Client: The site on my target, a RimJ/RimL family protein N-acetyltransferase from Flavobacterium, mixes an exposed strand edge with a helix bearing both charged and greasy side chains. How can a minibinder satisfy all that?

The target sequence is: MEFILRTWQISDADSLVKYANNRNLTTYFTNRFPIPYTESDAKNFIEIALSDTQPLKYAIEINGEAVGGIDFHPQADILCKNMEIGYWIGEPFWGKGIMTDVVQEIVKIGFQHFDIVRIFAKVFENNIGSQKVLEKAGFSLEARFTKIIYKFDTYQDELVYAIRKEQLHIT

The starting binder, 72 residues long, is: MRFEDFLREARELNAAITSLTVVKEDGRVYFIVEVRDENGKTYAFVFVRDKNGDEALLFSDDDLLERLARRR

Modelled complex:
Amino acid sequence: MEFILRTWQISDADSLVKYANNRNLTTYFTNRFPIPYTESDAKNFIEIALSDTQPLKYAIEINGEAVGGIDFHPQADILCKNMEIGYWIGEPFWGKGIMTDVVQEIVKIGFQHFDIVRIFAKVFENNIGSQKVLEKAGFSLEARFTKIIYKFDTYQDELVYAIRKEQLHIT
Amino acid sequence: MRFEDFLREARELNAAITSLTVVKEDGRVYFIVEVRDENGKTYAFVFVRDKNGDEALLFSDDDLLERLARRR
Repeated sequence: MEFILRTWQISDADSLVKYANNRNLTTYFTNRFPIPYTESDAKNFIEIALSDTQPLKYAIEINGEAVGGIDFHPQADILCKNMEIGYWIGEPFWGKGIMTDVVQEIVKIGFQHFDIVRIFAKVFENNIGSQKVLEKAGFSLEARFTKIIYKFDTYQDELVYAIRKEQLHIT
Repeated sequence: MRFEDFLREARELNAAITSLTVVKEDGRVYFIVEVRDENGKTYAFVFVRDKNGDEALLFSDDDLLERLARRR
């Protein structure tokens, strides 16, 4: 499927509010994510993204609309050779291979642009869709943290998927 | 020039990549890149990766390429 990865724009706020106010999507977010997600929340996120001095936060655009996002999260100190990614896409775009393609491009960019050797993502154990995206993009399950997530009065494991620079033959 | 090589060279020369847009369309991937030098001058580049994975530079602001050539 066709897509654009680009810098966020203030005009994206309406589409962010539309897609982020979806319980099937926010089930997999931390409790720091506002519910309901307001126009003010969206504008604040976009202003933060625009303040970055390097391209870390990307809007995923399909048919002229920002339908999701994927971000780089640099790690500090002794973990500085690692990069975390986080991503989401609106429910109408699930199961179409879009996020797999997006993650594959972001991983290549990440290893080429940043001085890192490992990219990782944290996923809820019940988020099967995200697990399949990461597996198809070449990530391997590296760790499972037993019952460290507590949400909706239940416990679940956190999975850590990772991909390493040498797996892509990047020098 | 491949896009991956461009990214590596920009990093080695401490050229700041200030913007990156990725366009996937009709089985091709376009990379639209802005770079800023130490004097604040901005340069634009466009790369394509075709359906076979072959990459090419489609557009460049020539000043940066000339500076790279002089540093050989």

Consultant: Its first strand pairs with the target's Phe3 and Leu5, while its first helix lies against the target's Gln112. All structures and outcomes here are computed, and only experiments could confirm them. We compare each variant with the reference, the best design so far.

Client: If L20I/E25H were built, would it beat the starting design?

Consultant: Most likely, yes, and it becomes the reference. The binder's Ile20, on the pairing strand, keeps leucine's contact with the target's Ile109 and adds Pro55. Binder Glu25 sat near the target's Glu2, like charges together, whereas His25 hydrogen-bonds to it. Either mutation could be responsible.

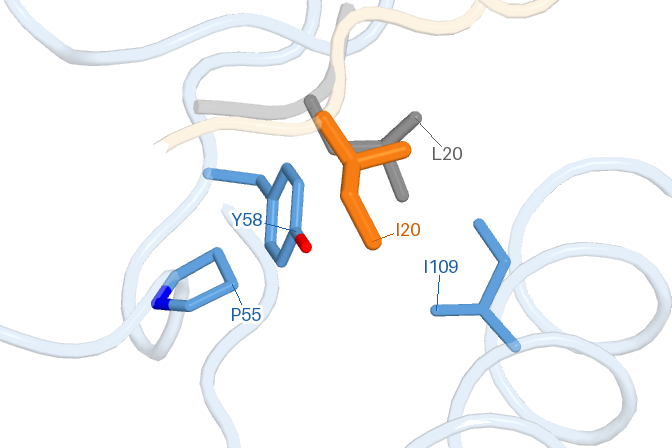
L20I beside Pro55, Tyr58 and Ile109, with the old side chain gray, the new one orange and target residues blue. Here and below, any dashes link polar atoms that lie close in one sampled model; the discussion ignores those that don't recur across predictions.

Client: Up, down or flat: predicted binding after L7F/K24R?

Consultant: Flat, so the reference stays. In the binder's first helix, Phe7 touches the target's Gln112 and His113, as leucine did. On the strand, Arg24 keeps lysine's salt bridge to the target's Asp101 and adds Glu105, with no net benefit evident.

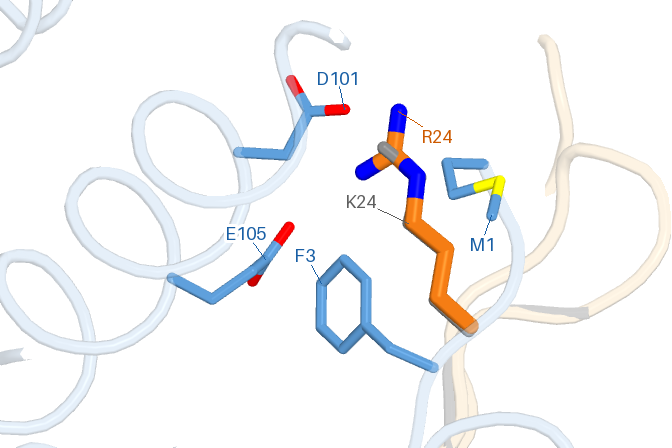
K24R with the target's Met1, Phe3, Asp101 and Glu105.

Client: Explain what I20V/K24Y/R49G does to binding.

Consultant: It is predicted to impair it severely. No reliable bound arrangement emerges, so the new contacts are unknown. The binder gives up Lys24 and its third strand's Arg49, which paired with the target's Asp101 and Glu105. Those lost charges are plausible culprits, though the smaller Val20 may contribute.

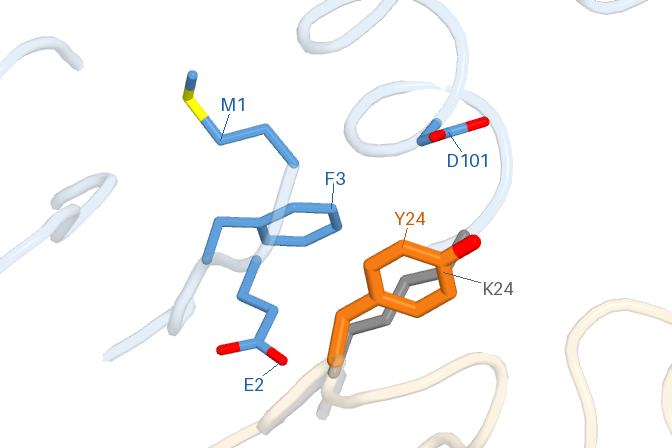
K24Y with the target's Met1, Glu2, Phe3 and Asp101.

Client: Would K24Q/D26V outdo the reference?

Consultant: Probably not; it should fall short. The binder's Gln24 retains backbone pairing with the target's Phe3, but neutral glutamine cannot form the Asp101 salt bridge. Val26, in the following loop, preserves the backbone hydrogen bond to the target's Glu2, so suspicion falls on the missing charge.

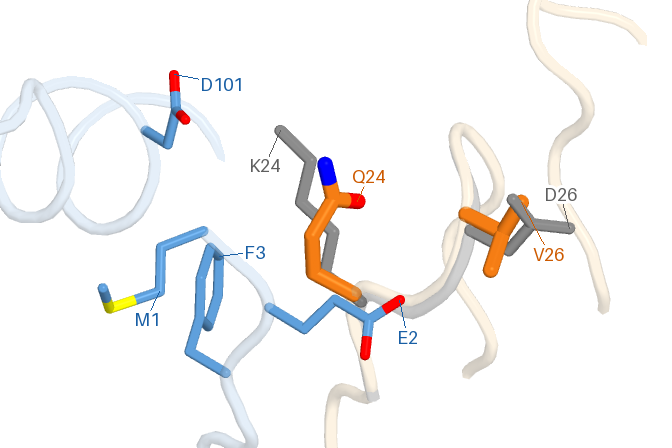
K24Q/D26V with the target's Met1, Glu2, Phe3 and Asp101.

Client: Which way does T18V/K24E move predicted binding?

Consultant: Far down, and the complex cannot be modelled with confidence. Binder Thr18 only grazed the target's Thr53 and Pro55. The likelier cause is Glu24, which would put a negative charge where lysine met the target's Asp101.

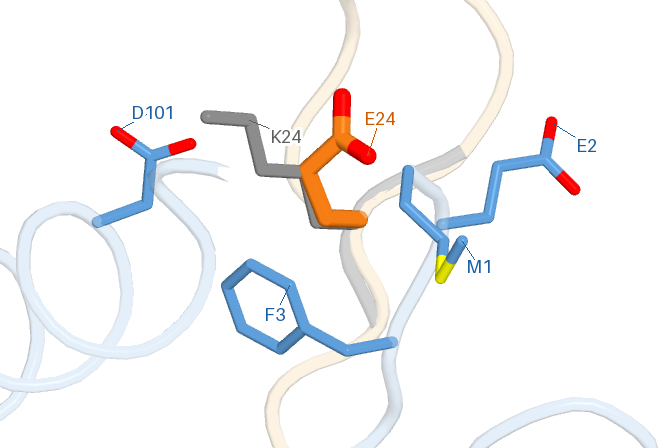
K24E with the target's Met1, Glu2, Phe3 and Asp101.

Client: What does I20F/D26K do?

Consultant: It greatly weakens predicted binding. Binder Lys26 keeps the backbone bond to the target's Glu2, and Phe20 reaches the target's Tyr58 as well as Pro55 and Ile109. The binder's Phe3 gains contact with Gln112, but its Glu4 and Thr21 lose the target's Gln112 and Arg6. Perhaps the bulky ring shifts the fit.

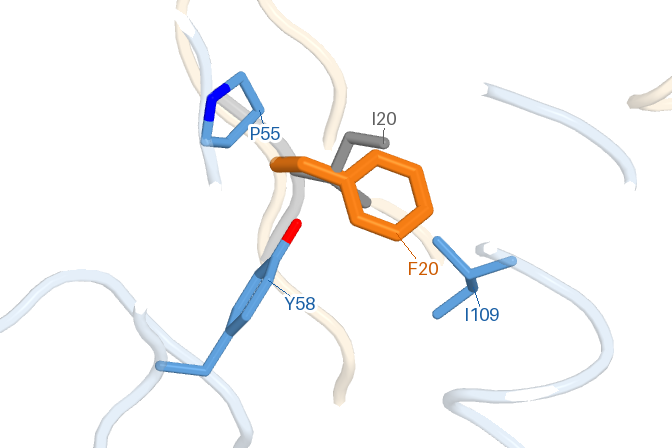
I20F with the target's Pro55, Tyr58 and Ile109.

Client: Assuming K24L/H25N were made, would it bind better?

Consultant: Probably not; it is expected to do worse. Binder Leu24 still lies against the target's Phe3 but has no charge for Asp101. Asn25 touches the target's Glu2 without histidine's hydrogen bond. Backbone pairing apparently cannot make up the difference.

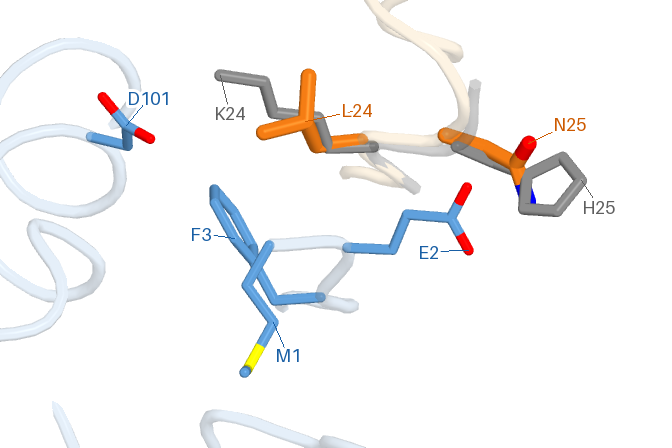
K24L/H25N with the target's Met1, Glu2, Phe3 and Asp101.

Client: Up, down or flat for F3W/S19A/K24D?

Consultant: Down, by prediction. The binder's helical Phe3 hardly reached the target's Gln112, while Trp3 hydrogen-bonds to it, and Ala19 stays as peripheral as serine. Asp24, however, replaces the bridge to the target's Asp101 with a like charge, which may outweigh the new bond.

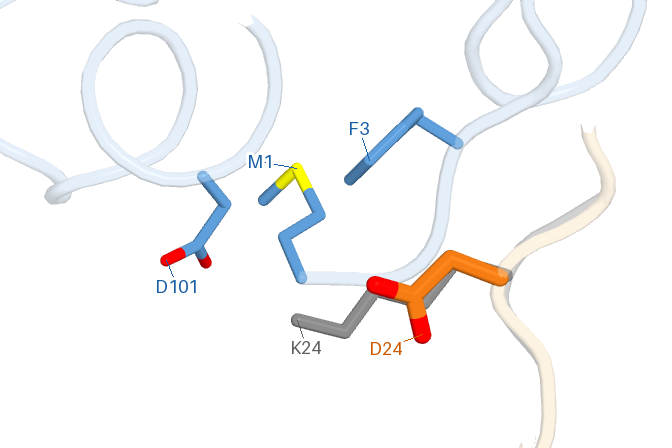
K24D with the target's Met1, Phe3 and Asp101.

Client: Explain the effect of E4N/I20F.

Consultant: Computed binding falls sharply. The binder's Asn4 lacks glutamate's hydrogen bond to the target's Gln112, and its Arg11 loses a bond to that residue's backbone. Phe20 again reaches the target's Tyr58. Both variants carrying this ring fare badly, suggesting it is too large here, although neither isolates it.

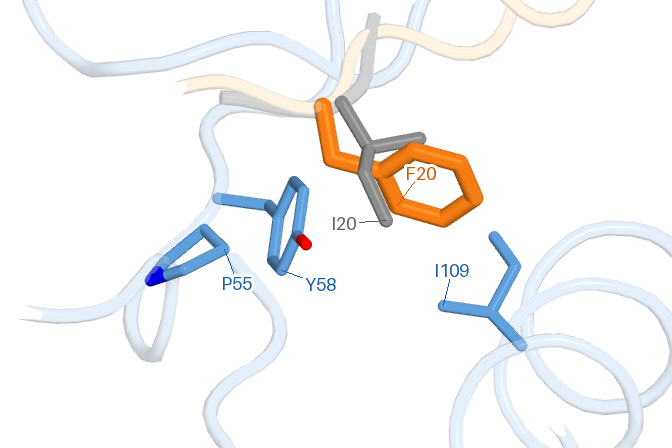
I20F beside the target's Pro55, Tyr58 and Ile109.

Client: Would I17V/H25K/F31I beat the reference?

Consultant: Most likely, yes, so all three mutations carry forward. The binder's loop residue Val17 keeps contact with the target's His113. Lys25 loses the hydrogen bond to the target's Glu2 but offers an opposite charge. On the second strand, Phe31 only brushed the target's Glu105, whereas Ile31 rests on Ile109. Binder Phe3 now also meets Ile109, and Ile20 meets His113. Better nonpolar coverage may explain the gain.

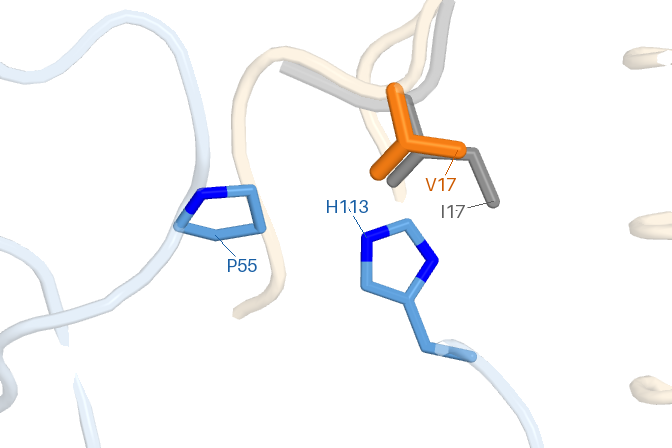
I17V with the target's Pro55 and His113.

Client: Where does predicted binding go after K24L/R49L?

Consultant: Steeply down. Binder Leu24 keeps its strand pairing but loses the target's Asp101, and Leu49 has no lasting contact where arginine bridged to Glu105. Removing Arg49 also ends a like-charge approach to the target's Lys108, but that seems poor compensation for both salt bridges.

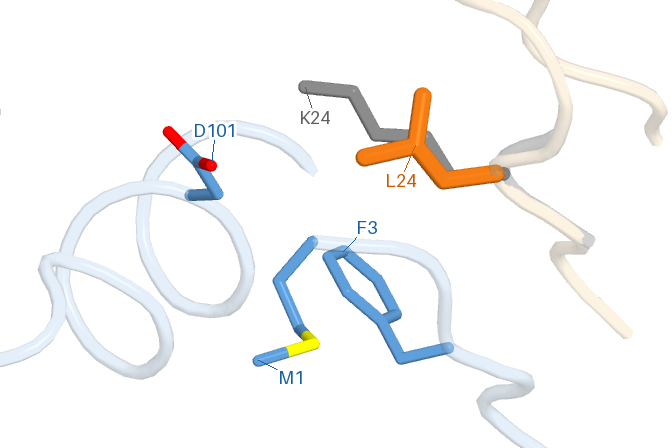
K24L with the target's Met1, Phe3 and Asp101.

Client: Tell me what L13A/A16Q/K24R does to binding.

Consultant: It leaves predicted binding about unchanged, and the reference stands. Binder positions 13 and 16, in the first helix and the loop after it, make no persistent contact before or after. Arg24 bridges to the target's Asp101 and Glu105, so it looks like an adequate substitute for lysine.

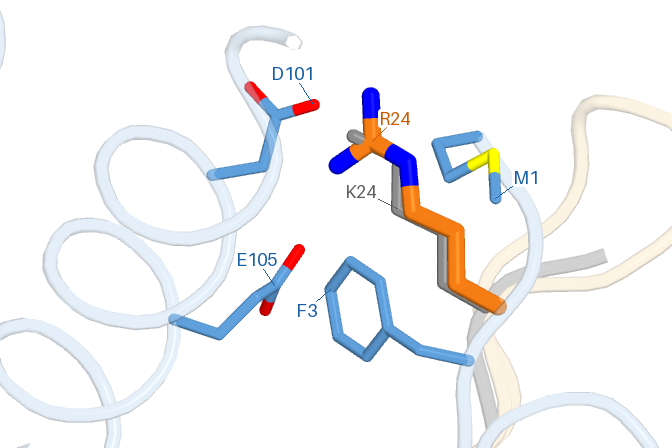
K24R beside the target's Met1, Phe3, Asp101 and Glu105.

Client: If V23E/K24W were built, would it come out ahead?

Consultant: Probably not; it should trail the reference. Binder Glu23 touches the target's Ile4 as valine did, but sets a charge against a greasy side chain. Trp24 lies across the target's Phe3, Asp101 and Glu105, hydrogen-bonding to the last, yet forfeits the salt bridge. Either mismatch could matter.

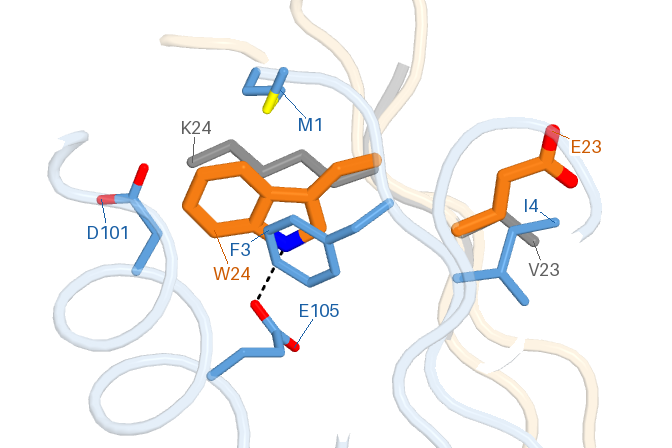
V23E/K24W with the target's Met1, Phe3, Ile4, Asp101 and Glu105.

Client: Up, down or flat after F3A/L7F?

Consultant: Up, as modelled, making this the new reference. The binder's Ala3 gives up most of phenylalanine's contact with the target's Ile109 and Gln112, while Phe7 keeps Gln112 and His113. Binder Arg11 regains its bond to the Gln112 backbone, though Glu55 loses one to that residue. Since L7F brought no gain alongside K24R, perhaps its ring benefits from the room Ala3 leaves a helical turn away.

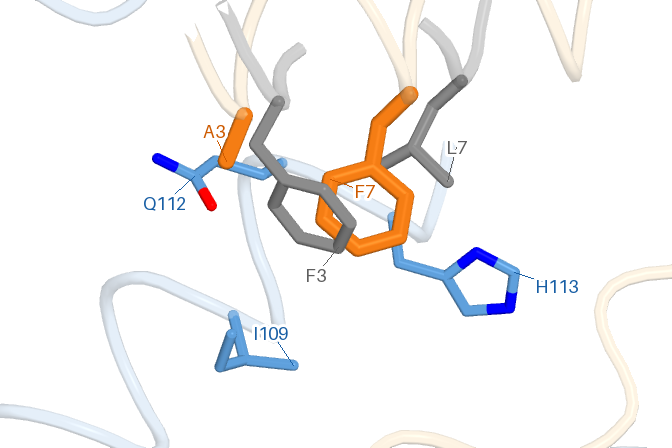
F3A/L7F with the target's Ile109, Gln112 and His113.

Client: Explain what S19E/S60I does.

Consultant: It impairs predicted binding. Binder Ser19 only skimmed the target's Thr7 and Pro55, whereas Glu19 hydrogen-bonds to Thr7. Position 60, on the fourth strand, stays clear of the target. The contacts don't explain the decline.

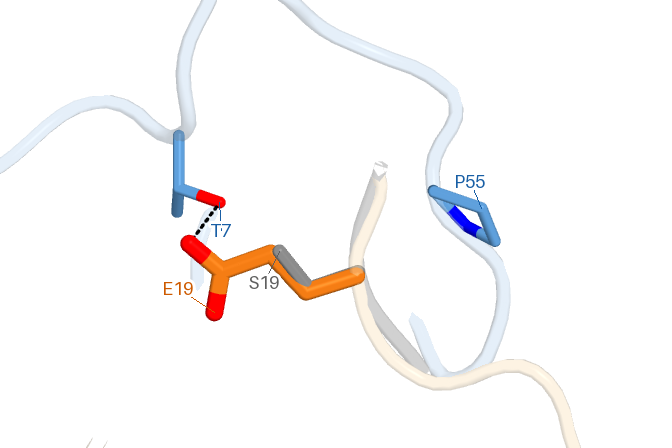
S19E with the target's Thr7 and Pro55.

Client: Would A16Q/K24R bind better than the reference?

Consultant: Probably not; they should be even, so neither mutation is kept. Binder Gln16 just reaches the target's Thr53, and Arg24 again adds Glu105 to the Asp101 bridge. Binder Glu55 gains a salt bridge to the target's Lys108, but Ile31 leaves Ile109, so gains and losses may cancel.

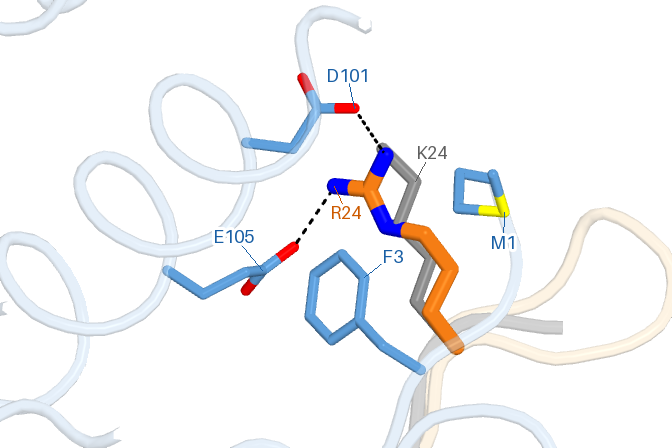
K24R near the target's Met1, Phe3, Asp101 and Glu105.

Client: Which direction does S19E/N52R/R71Y take predicted binding?

Consultant: Down. The binder's loop position 52 and second-helix position 71 have no settled target contact either way. Glu19 again bonds to the target's Thr7, and recurs in a weaker variant. Partly stripping water from its charge might cost more than that bond returns, but this is conjecture.

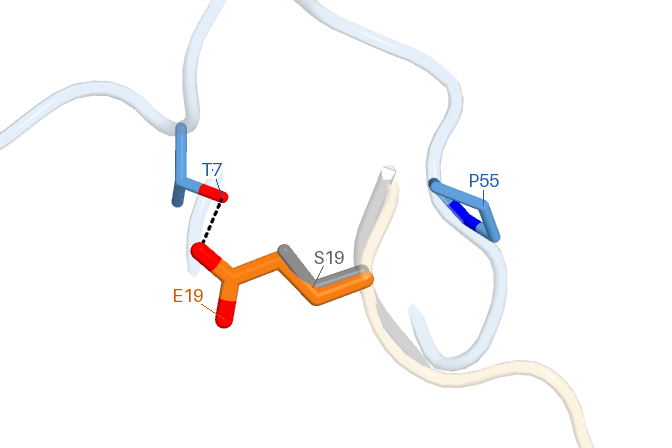
S19E beside the target's Thr7 and Pro55.

Client: And what does K24R/D26G/R71Y do to binding?

Consultant: It has little predicted effect, so the reference holds. Binder Arg24 engages both target acids, Gly26 keeps the backbone bond to the target's Glu2 without aspartate's like charge, and Tyr71 stays away. The binder's Gly53 and Glu55 pick up the target's Lys108, but its Arg11, Val29 and Ile31 lose contacts along that helix, possibly offsetting this.

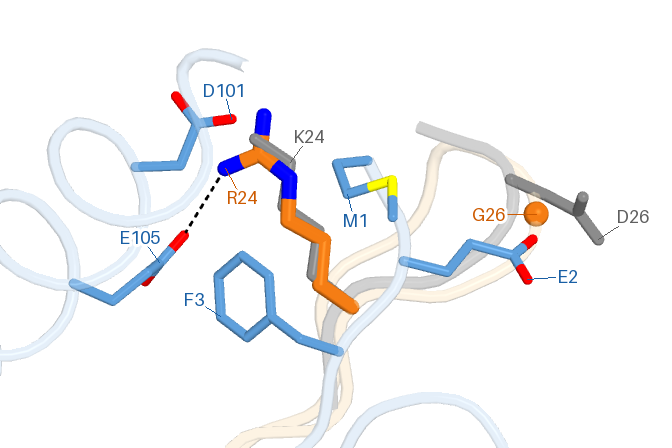
K24R/D26G with the target's Met1, Glu2, Phe3, Asp101 and Glu105.

Client: Which design is best overall?

Consultant: The one carrying F3A/L7F/I17V/L20I/E25K/F31I. It is predicted to bind far better than the start, with a confidently modelled interface.

Its sequence is: MRAEDFFREARELNAAVTSITVVKKDGRVYIIVEVRDENGKTYAFVFVRDKNGDEALLFSDDDLLERLARRR

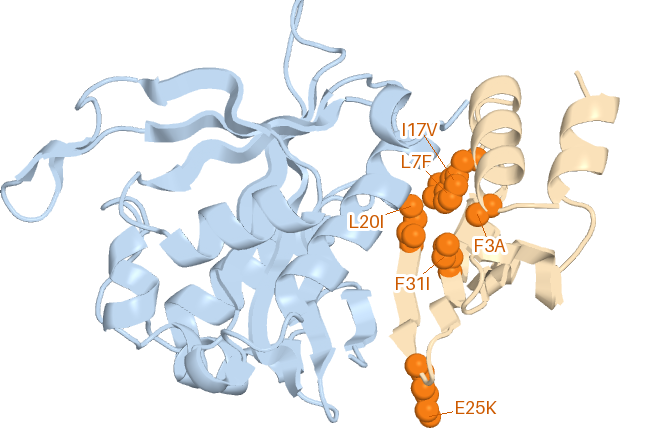
The whole final complex, with the target pale blue, the binder pale orange and side chains that differ from the start as orange spheres.

Client: So what does this target want from a binder?

Consultant: The predictions favor a strand whose positions 22 and 24 pair with the backbone of the target's Leu5 and Phe3, with Val23 against its Ile4. They favor positive charge facing the target's Asp101 and Glu105: lysine or equally arginine at binder position 24, and arginine at 49. Near the target's Glu2, histidine or lysine at 25 accompanies gains.

Over the target's Pro55, Ile109 and His113, they favor the binder's compact, branched Val17, Ile20 and Ile31. Around the target's Gln112, they favor Phe7 together with a small Ala3, flanked by Glu4 and the backbone-binding Arg11.

They argue against neutral or acidic residues at binder position 24, removing Arg49, phenylalanine at 20 and glutamate at 19. These mutations all come in combinations, so individual credit is inferred, and an added contact alone is no promise of stronger predicted binding.